The target was a STAS domain-containing protein from unclassified Armatimonadota, or possibly one domain of it, with the sequence: MSRQGDSCFEIRLRNAEGIPIVQVVGNMTRAALKTVRLILERLASAGHYHVVLNIERVHNINWKLLTGLAGAVRSIRQHYGVVDLVPSRENVQELLQADRIGRLFRISLSERHAISRIKKLPRPPDKVSDTSARLK

The starting binder was a 114-residue nanobody with the sequence: QVQLVESGGGLVQVGGSLRLSCVVSGSYFSLSEVGWYRQAPGKRREMVADIDDADDTTYAGSVKGRFTISRDNAKKTSYLQMNNVKPEDTGVYYCRLDEFGEYWGQGTQVTVSS

Predicted complex (target, then binder):
């Protein structure tokens, strides 16, 4: 958990059924966003391309700040992955109306539903096996 | 406020067909998972069919090939087409919605007669 200046936020990294969940609690500050971006980049480097970003407990979301994750999210999508955004009921309308958010994220209305949708996706191939297959 | 209203239940002959409807209000329906459950007298409520926001469907083994779930997002309505009904299909059929929590309708009775 990290505290910076006048804003409090907590980032919890969880795993559900093999799926990484990045949960933000409190305020989505620029510091929180920077931390989320770094976590997404590390997950992608480790071969995790199906990620849940849970913001159910984020108050007063500014969707324009979420676009700061665009680079990390596009990198995941280039590997046929997804970042599944789970908002609160309070914030969902603003996020649904923001076209840039819809182009970056898939939106699920519960963490359970996000996990269920991810489990239906094809798993990424083993990088070692994939390399051997390409040499045929 | 999210509300689910089932309709279309009633008496149907063995081997016949019936179409159930569930109209949903107060929801982000197109992003939700919606399903149909049923409860026979003296038995637990069981899943019958489910359809997610990408139109992926799941069916109980006992109804595969006979029942079809569908959705119309413009009308915020889910349908359960019941074909070739059997006596064991008798029960109260409930609509279920998953968005920011779980919501249920009050149910509609289906009675299969010989």
């Amino acid at each position: 958990m990290s505290r910076q200046g006048d804003s409090c936020f907590e980032i919890r990294l969880r795993n559900a059924e093999g799926i990484p969940i990045v949960q933000v609690v409190g305020n989505m500050t620029r510091a929180a966003l920077k931390t989320v971006r770094l976590i997404l980049e590390r997950l992608a480097s480790a071969g995790h391309y199906h990620v849940v970003l849970n913001i159910e407990r984020v108050h007063n979301i500014n969707w324009k700040l979420l676009t700061g994750l665009a680079g990390a999210v596009r990198s995941i999508r280039q590997h046929y992955g997804v970042v599944d955004l789970v908002p609160s009921r309070e914030n969902v309308q603003e996020l649904l109306q923001a076209d840039r958010i819809g182009r970056l994220f898939r939106i699920s209305l519960s963490e359970r539903h996000a996990i269920s949708r991810i489990k239906k996706l094809p798993r990424p191939p083993d990088k070692v096996s994939d390399t051997s297959a390409r040499l045929k | 406020q999210v509300q689910l209203v089932e309709s279309g239940g009633g008496l149907v002959q063995v081997g016949g067909s019936l179409r159930l409807s569930c109209v949903v209000s107060g929801s982000y329906f197109s992003l939700s998972e919606v399903g149909w459950y049923r409860q026979a007298p003296g038995k637990r409520r069981e899943m019958v069919a489910d359809i997610d926001d990408a139109d992926d469907t799941t069916y109980a083994g006992s109804v595969k090939g006979r029942f079809t779930i569908s959705r119309d997002n413009a009308k915020k309505t889910s349908y359960l087409q019941m074909n070739n009904v059997k006596p064991e299909d008798t029960g109260v059929y409930y609509c279920r919605l998953d968005e920011f929590g779980e919501y249920w309708g009050q149910g509609t009775q289906v009675t299969v007669s010989s």

The site combined a hydrophobic patch, formed by helical V92 and L96 and the loop residue L109, with the basic side chains R89, R112, R117 and K120. The binder's Y28 and L31 (CDR1) and F100 (CDR3) covered the patch. Its acidic residues formed salt bridges: E33 and D98 with R112, D52 with K120, D53 with R117, and E99 with R89. Residues are numbered sequentially along each chain, not by an antibody scheme.

Binding was never measured, and all structures and outcomes described here were computed. Each trial introduced changes into the best design so far, termed the reference, and was compared with it.

In the first trial, G26A+S32I, predicted recognition of the target was far poorer than in the starting design. Both CDR1 residues had only grazed the target, G26 at R89 and S32 at L109 and H113, and the variant could not be placed reliably. The added bulk may have disturbed the loop, although neither change was tested alone.

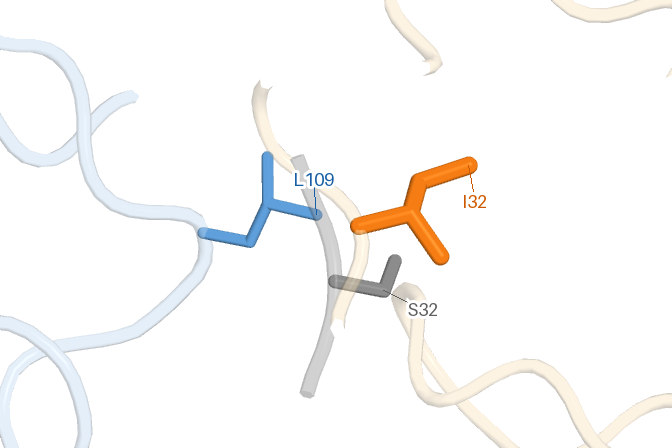
S32I beside target L109, with the old side chain gray, the new one orange and target residues blue, as in all close-ups. In every panel, a dashed line is a polar contact in that particular model; the text goes by what most predictions agree on, which may be fewer bonds.

For D52L, the model indicated improved binding. This CDR2 position gave up its salt bridge with target K120, and the leucine lay against H113 and R117 instead. Binder D56 gained a hydrogen bond to S116, E99 lost its bridge to R89, and the F100 backbone exchanged a hydrogen bond with L109 for one with R89. Covering a histidine ring and an arginine's aliphatic stem was apparently worth more than the lost charge pairs. D52L was carried forward.

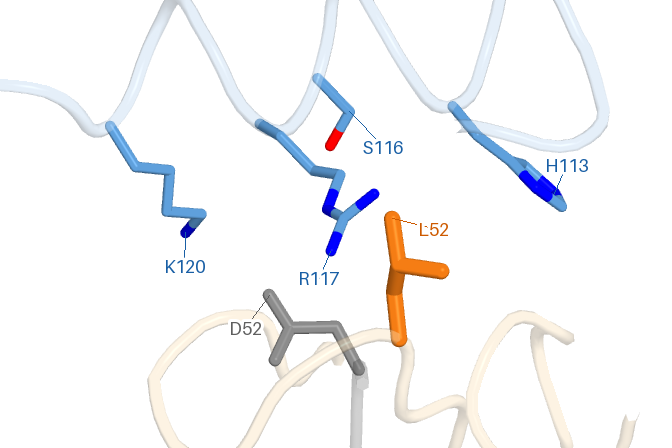
D52L with target H113, S116, R117 and K120.

The binder carrying T58L was predicted to underperform the reference by a wide margin. T58, in CDR2, had made no persistent contact with the target, and the variant had no dependable binding mode. The contacts did not explain this result.

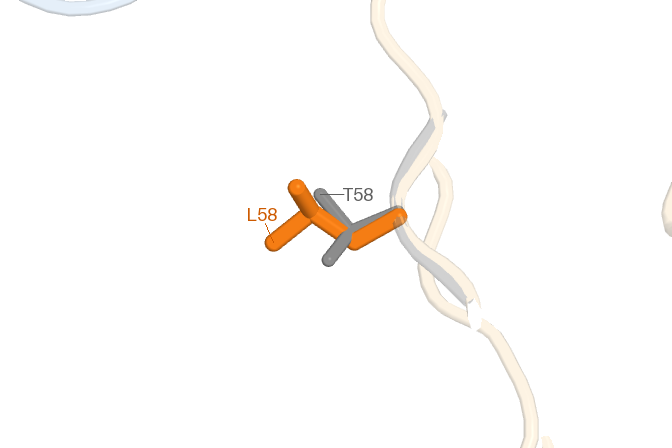
T58L laid onto the earlier design's pose, with no target residue close enough to be drawn.

With D56N+F100Y+G101P, computed recognition was much poorer, and the model settled on no clear complex. Binder D56 had bonded to target S116 and K120, while F100 had rested on S88, R89, V92 and L109, and G101 had brushed R89. Asparagine removed a charge and proline would constrain the CDR3 backbone; either could have contributed.

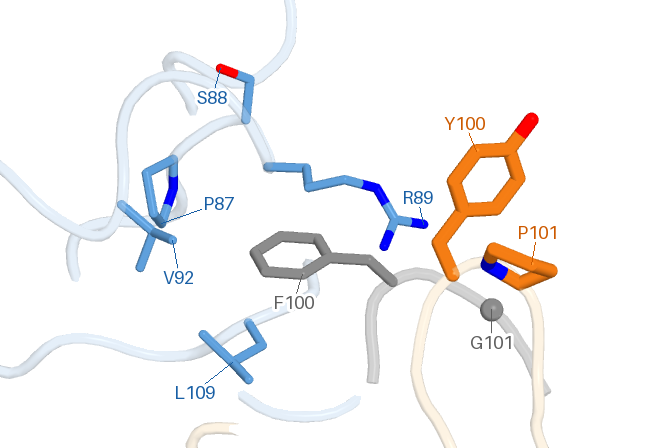
F100Y and G101P laid onto the earlier design's pose, near target P87, S88, R89, V92 and L109.

Modelling of Y28H+S32R+D53S indicated severely impaired binding, with no trustworthy placement. Binder Y28 had covered target V92 and L96, S32 had lain at the edge of L109, and D53 had paired with R117. Together the changes put a more polar ring on the hydrophobic patch and made the binder more positive against a basic surface, both plausible liabilities.

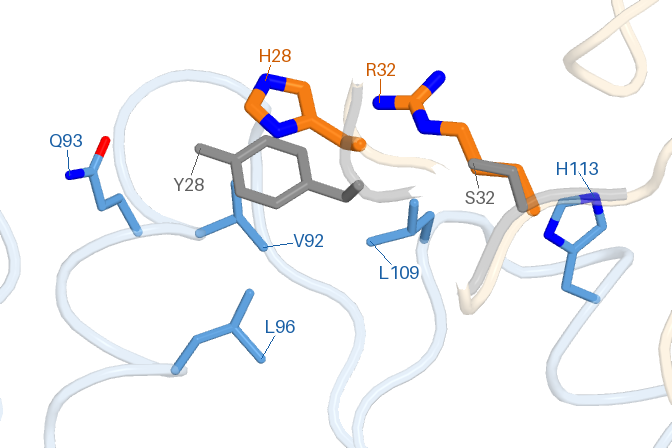
Y28H and S32R laid onto the earlier design's pose, near target V92, Q93, L96, L109 and H113.

The D56W variant was expected to bind far less well than the reference, and its position on the target was uncertain. Tryptophan could not reproduce the aspartate's salt bridge with target K120 and was unlikely to keep its hydrogen bond to S116. The large ring may also have been hard to accommodate there.

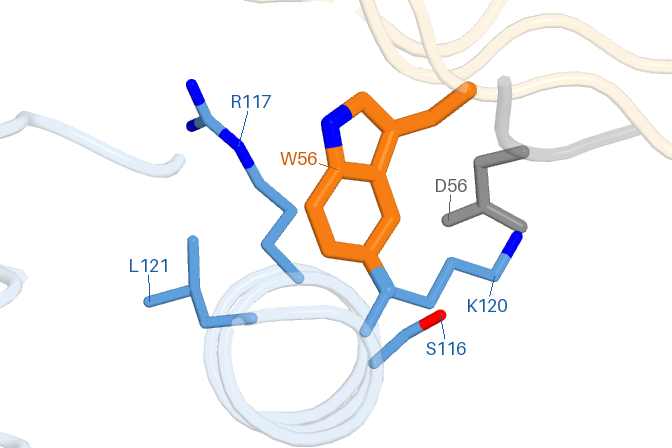
D56W with target S116, R117, K120 and L121.

In the E99Y variant, predicted recognition was again much poorer, without a well-defined complex. E99, in CDR3, had by then only been leaning on target L109, so no salt bridge was sacrificed. An aromatic ring might have seemed suited to a leucine neighbour, but its bulk, or the loss of negative charge near a basic surface, may have outweighed this.

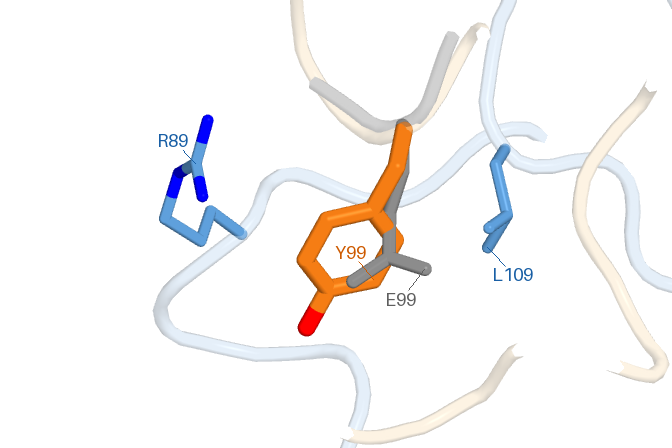
E99Y with target R89 and L109.

Model output for D98E+F100Y indicated improved binding. The binder's E98 preserved the salt bridge to target R112, though not the aspartate's contact with H113. Y100 retained the phenylalanine's contacts, reached P87, and added hydrogen bonding to the backbone of P87 and S88. Its hydroxyl offered a likely, though not isolated, explanation, and tyrosine alone was evidently not enough to account for the earlier D56N+F100Y+G101P result. Both changes entered the reference.

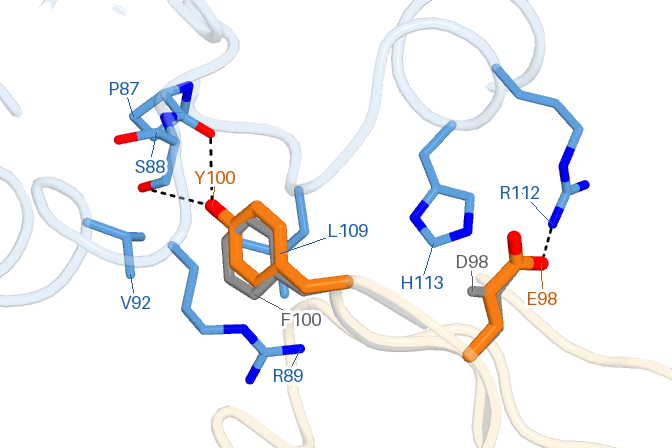
D98E and F100Y with target P87, S88, R89, V92, L109, R112 and H113.

The binder with D56N+Y100T+Y103R fell far short of the reference in predicted binding and could not be positioned with confidence. Threonine was probably too small to replace Y100 across the target's P87 to R89 segment, V92 and L109. Arginine put a positive charge where Y103 had skimmed target R89, and D56, which had contacted S116 and K120, was neutralized. These effects could not be separated.

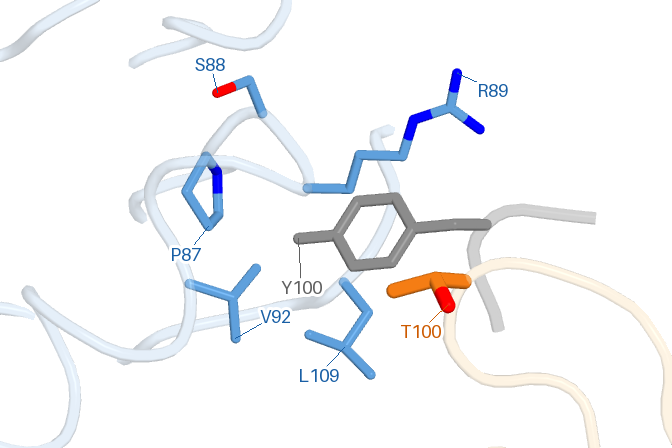
Y100T with target P87, S88, R89, V92 and L109.

With E33N+L52D+Y100F, computed recognition was far poorer, although a complex was still defined. In CDR1, N33 hydrogen-bonded to target H113 but lacked the glutamate's salt bridge to R112. The other changes were reversions: D52 returned from H113 and R117 to K120, and F100 lost the hydrogen bonds of Y100. New contacts from binder Y28 to L109 and D53 to H113 did not compensate, consistent with the value of the earlier gains.

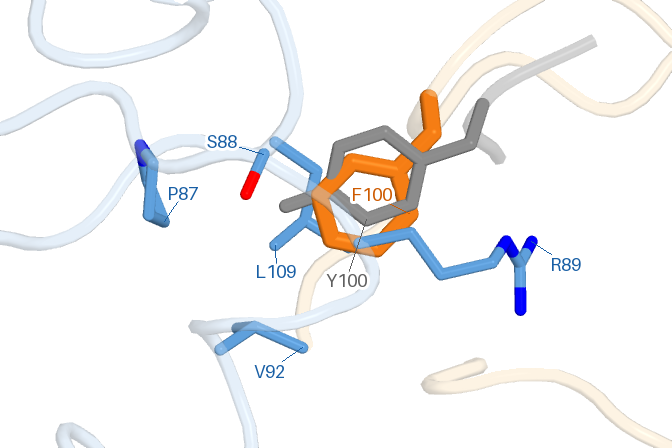
Y100F with target P87, S88, R89, V92 and L109.

For D56T+T58L+E99D, the model indicated greatly improved binding, and the binder shifted on the target. Position 56 left target S116 and K120 for P122, L58 came within marginal reach of K120 and P122, and D99 stayed against L109 while adding a backbone hydrogen bond to S110. Elsewhere, binder L31 reached I107 and L52 left H113, while E33 gave up R112 to hydrogen-bond with H113 and lie against R117.

T58L alone had been strongly unfavourable, so its effect apparently depended on context. The gain may have come from the rearrangement as a whole, and no single change could be credited. All three were carried forward.

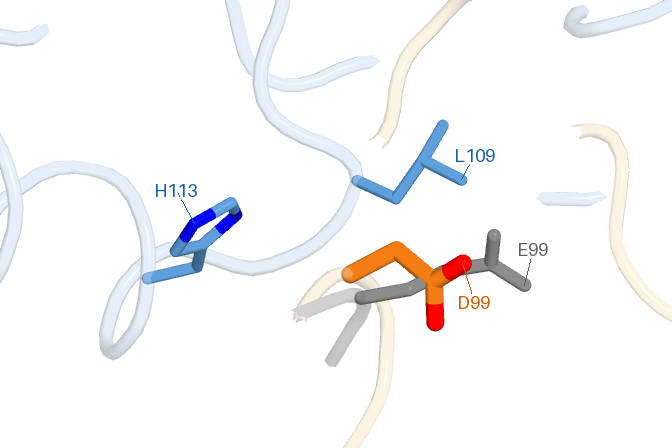
E99D with target L109 and H113, the old binder laid onto the new pose.

The binder carrying Y28L+E98T was predicted to underperform the new reference. Y28 had spanned target V92, Q93 and L96, whereas leucine reached V92 and L109. T98 kept the glutamate's contact with H113 but not its charge, and binder D99 lost hold of L109 and S110. Reduced coverage of the helix was one possible cause, and the lost charge another.

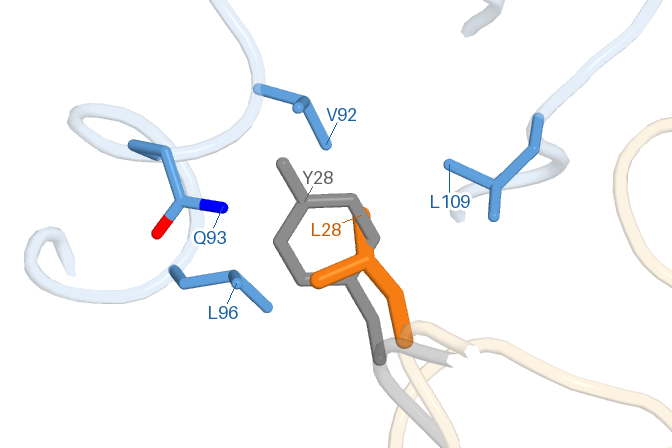
Y28L with target V92, Q93, L96 and L109.

In the L31I variant, predicted recognition was about equal to that of the reference. Isoleucine retained target L96 and L109 but missed I107; binder Y28 picked up L109, and D99 lost its hydrogen bond to S110. Either aliphatic residue thus seemed adequate, and that hydrogen bond did not appear essential. The reference kept L31.

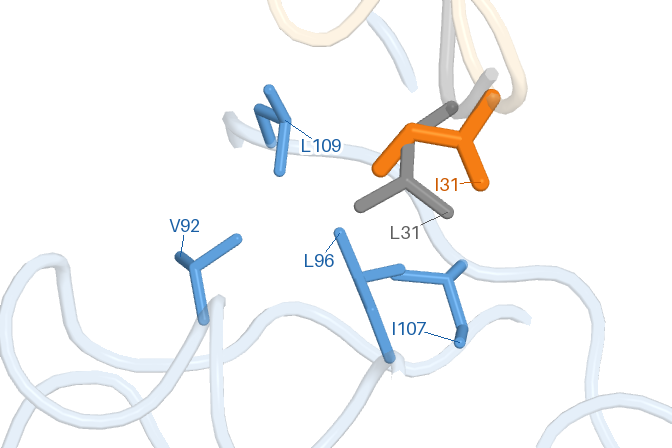
L31I with target V92, L96, I107 and L109.

Modelling of Y28F+D99E+Y100E indicated impaired binding. F28 remained on target V92 and L96 but exchanged Q93 for L109, and E99 stayed on L109 while its backbone bonded to H113 rather than S110. E100 kept the tyrosine's contacts with R89 and L109 and added a salt bridge to R89. That charge pair did not rescue the combination, perhaps because a carboxylate suited L109 less well than an aromatic ring.

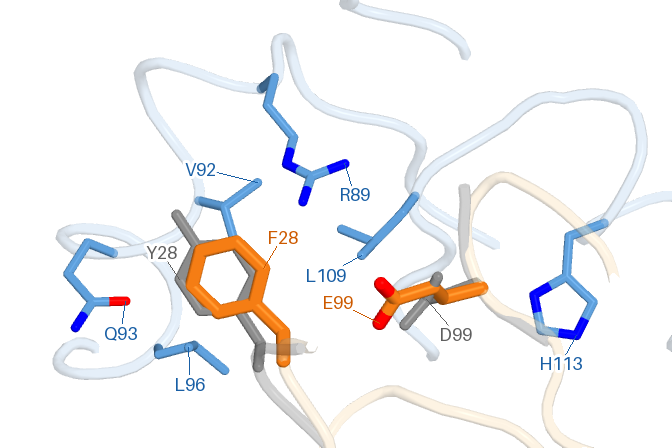
Y28F and D99E with target R89, V92, Q93, L96, L109 and H113.

The S30Y+D50Q+Y100R variant was expected to bind far more weakly, and no reliable complex emerged. Tyrosine added bulk in CDR1 where S30 had only skirted target L96. Glutamine removed the salt bridge from D50, in CDR2, to K120, and arginine placed a positive charge where Y100 had met R89 and L109. Poorer charge complementarity was a reasonable, but unproven, cause.

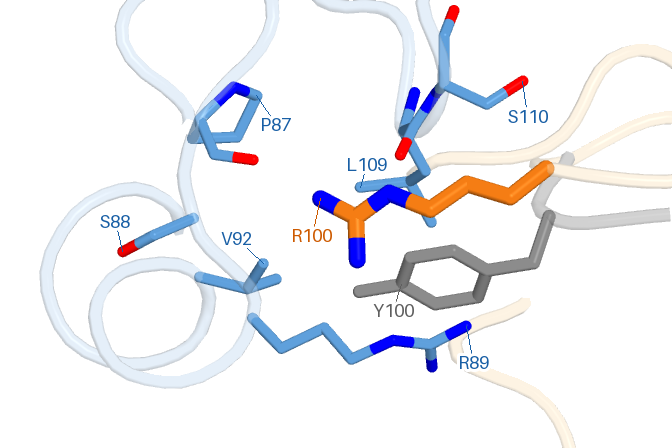
Y100R laid onto the earlier design's pose, near target P87, S88, R89, V92, L109 and S110.

With D50Y+E98D, computed recognition was much poorer and the binding mode unresolved. The salt bridge from binder D50 to target K120 was again removed, and the side chain that had rested on H113 was shortened. Aspartate at 98 had been tolerated before the binder shifted, which pointed tentatively to position 50, although the new arrangement might also have required the longer glutamate.

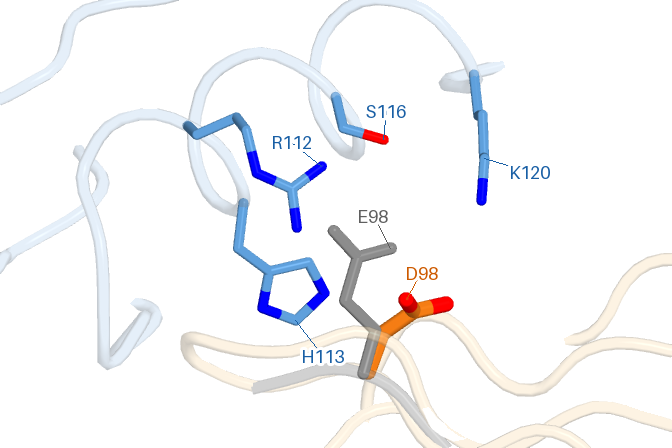
E98D laid onto the earlier design's pose, near target R112, H113, S116 and K120.

Model output for Y28K+S30T+G101S indicated severely impaired binding, with no credible placement. Binder S30 had made only slight contact with target L96, and G101 had made none that lasted. Replacing the ring over V92, Q93 and L96 with a charged lysine was the most obvious liability, but serine might also have restricted CDR3.

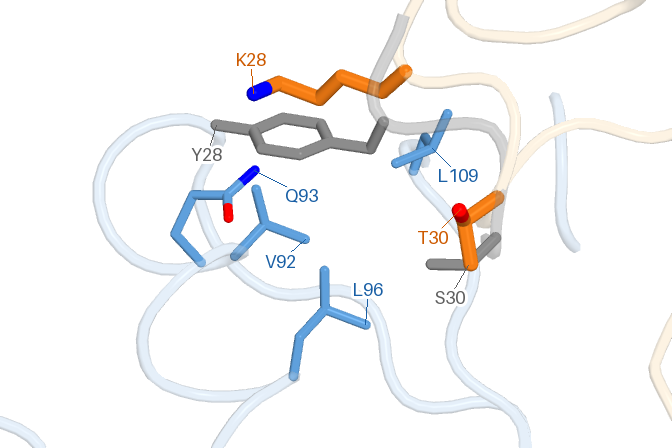
Y28K and S30T with target V92, Q93, L96 and L109.

The best design overall carried D52L+D56T+T58L+D98E+E99D+F100Y. It was predicted to bind far better than the starting nanobody, through a confidently modelled interface, and had the sequence: QVQLVESGGGLVQVGGSLRLSCVVSGSYFSLSEVGWYRQAPGKRREMVADILDADTTLYAGSVKGRFTISRDNAKKTSYLQMNNVKPEDTGVYYCRLEDYGEYWGQGTQVTVSS

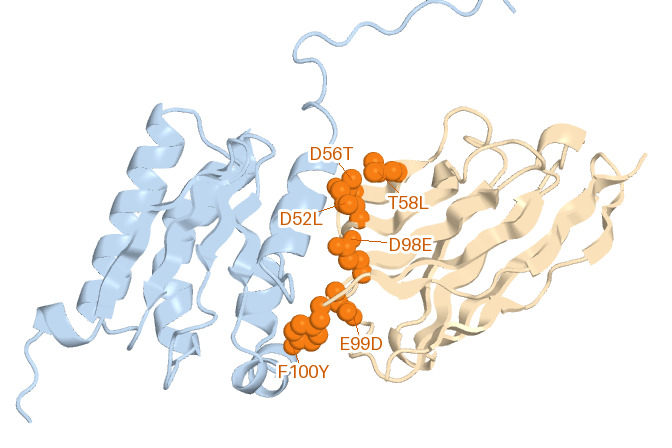
The whole final complex, with the target pale blue, the binder pale orange and side chains that differ from the start as orange spheres.

Taken together, the predictions favoured a binder that covered the target's hydrophobic patch and met the surrounding basic residues with acids. Coverage came from tyrosine at binder position 28 over V92, Q93 and L96, leucine or isoleucine at 31 on L96 and L109, and tyrosine at 100 against R89 and L109. Leucine was preferred to aspartate at 52, where it finally lay along R117, K120 and L121. The binder's E33 and D50 paired with K120, D53 paired with R106, and E98 rested on H113. T56 beside P122, L58 at the periphery and D99 against L109 were favoured as a set.

The predictions argued against tryptophan at 56 and tyrosine at 99, each tested alone before the binder shifted. Less certainly, because the changes came in combinations, they disfavoured adding positive charge, removing the acid at 50, and replacing the tyrosines at 28 and 100. Salt bridges alone were a poor guide: on this basic target, the better-predicted designs combined them with nonpolar contact, including contact along the stems of the arginine and lysine side chains.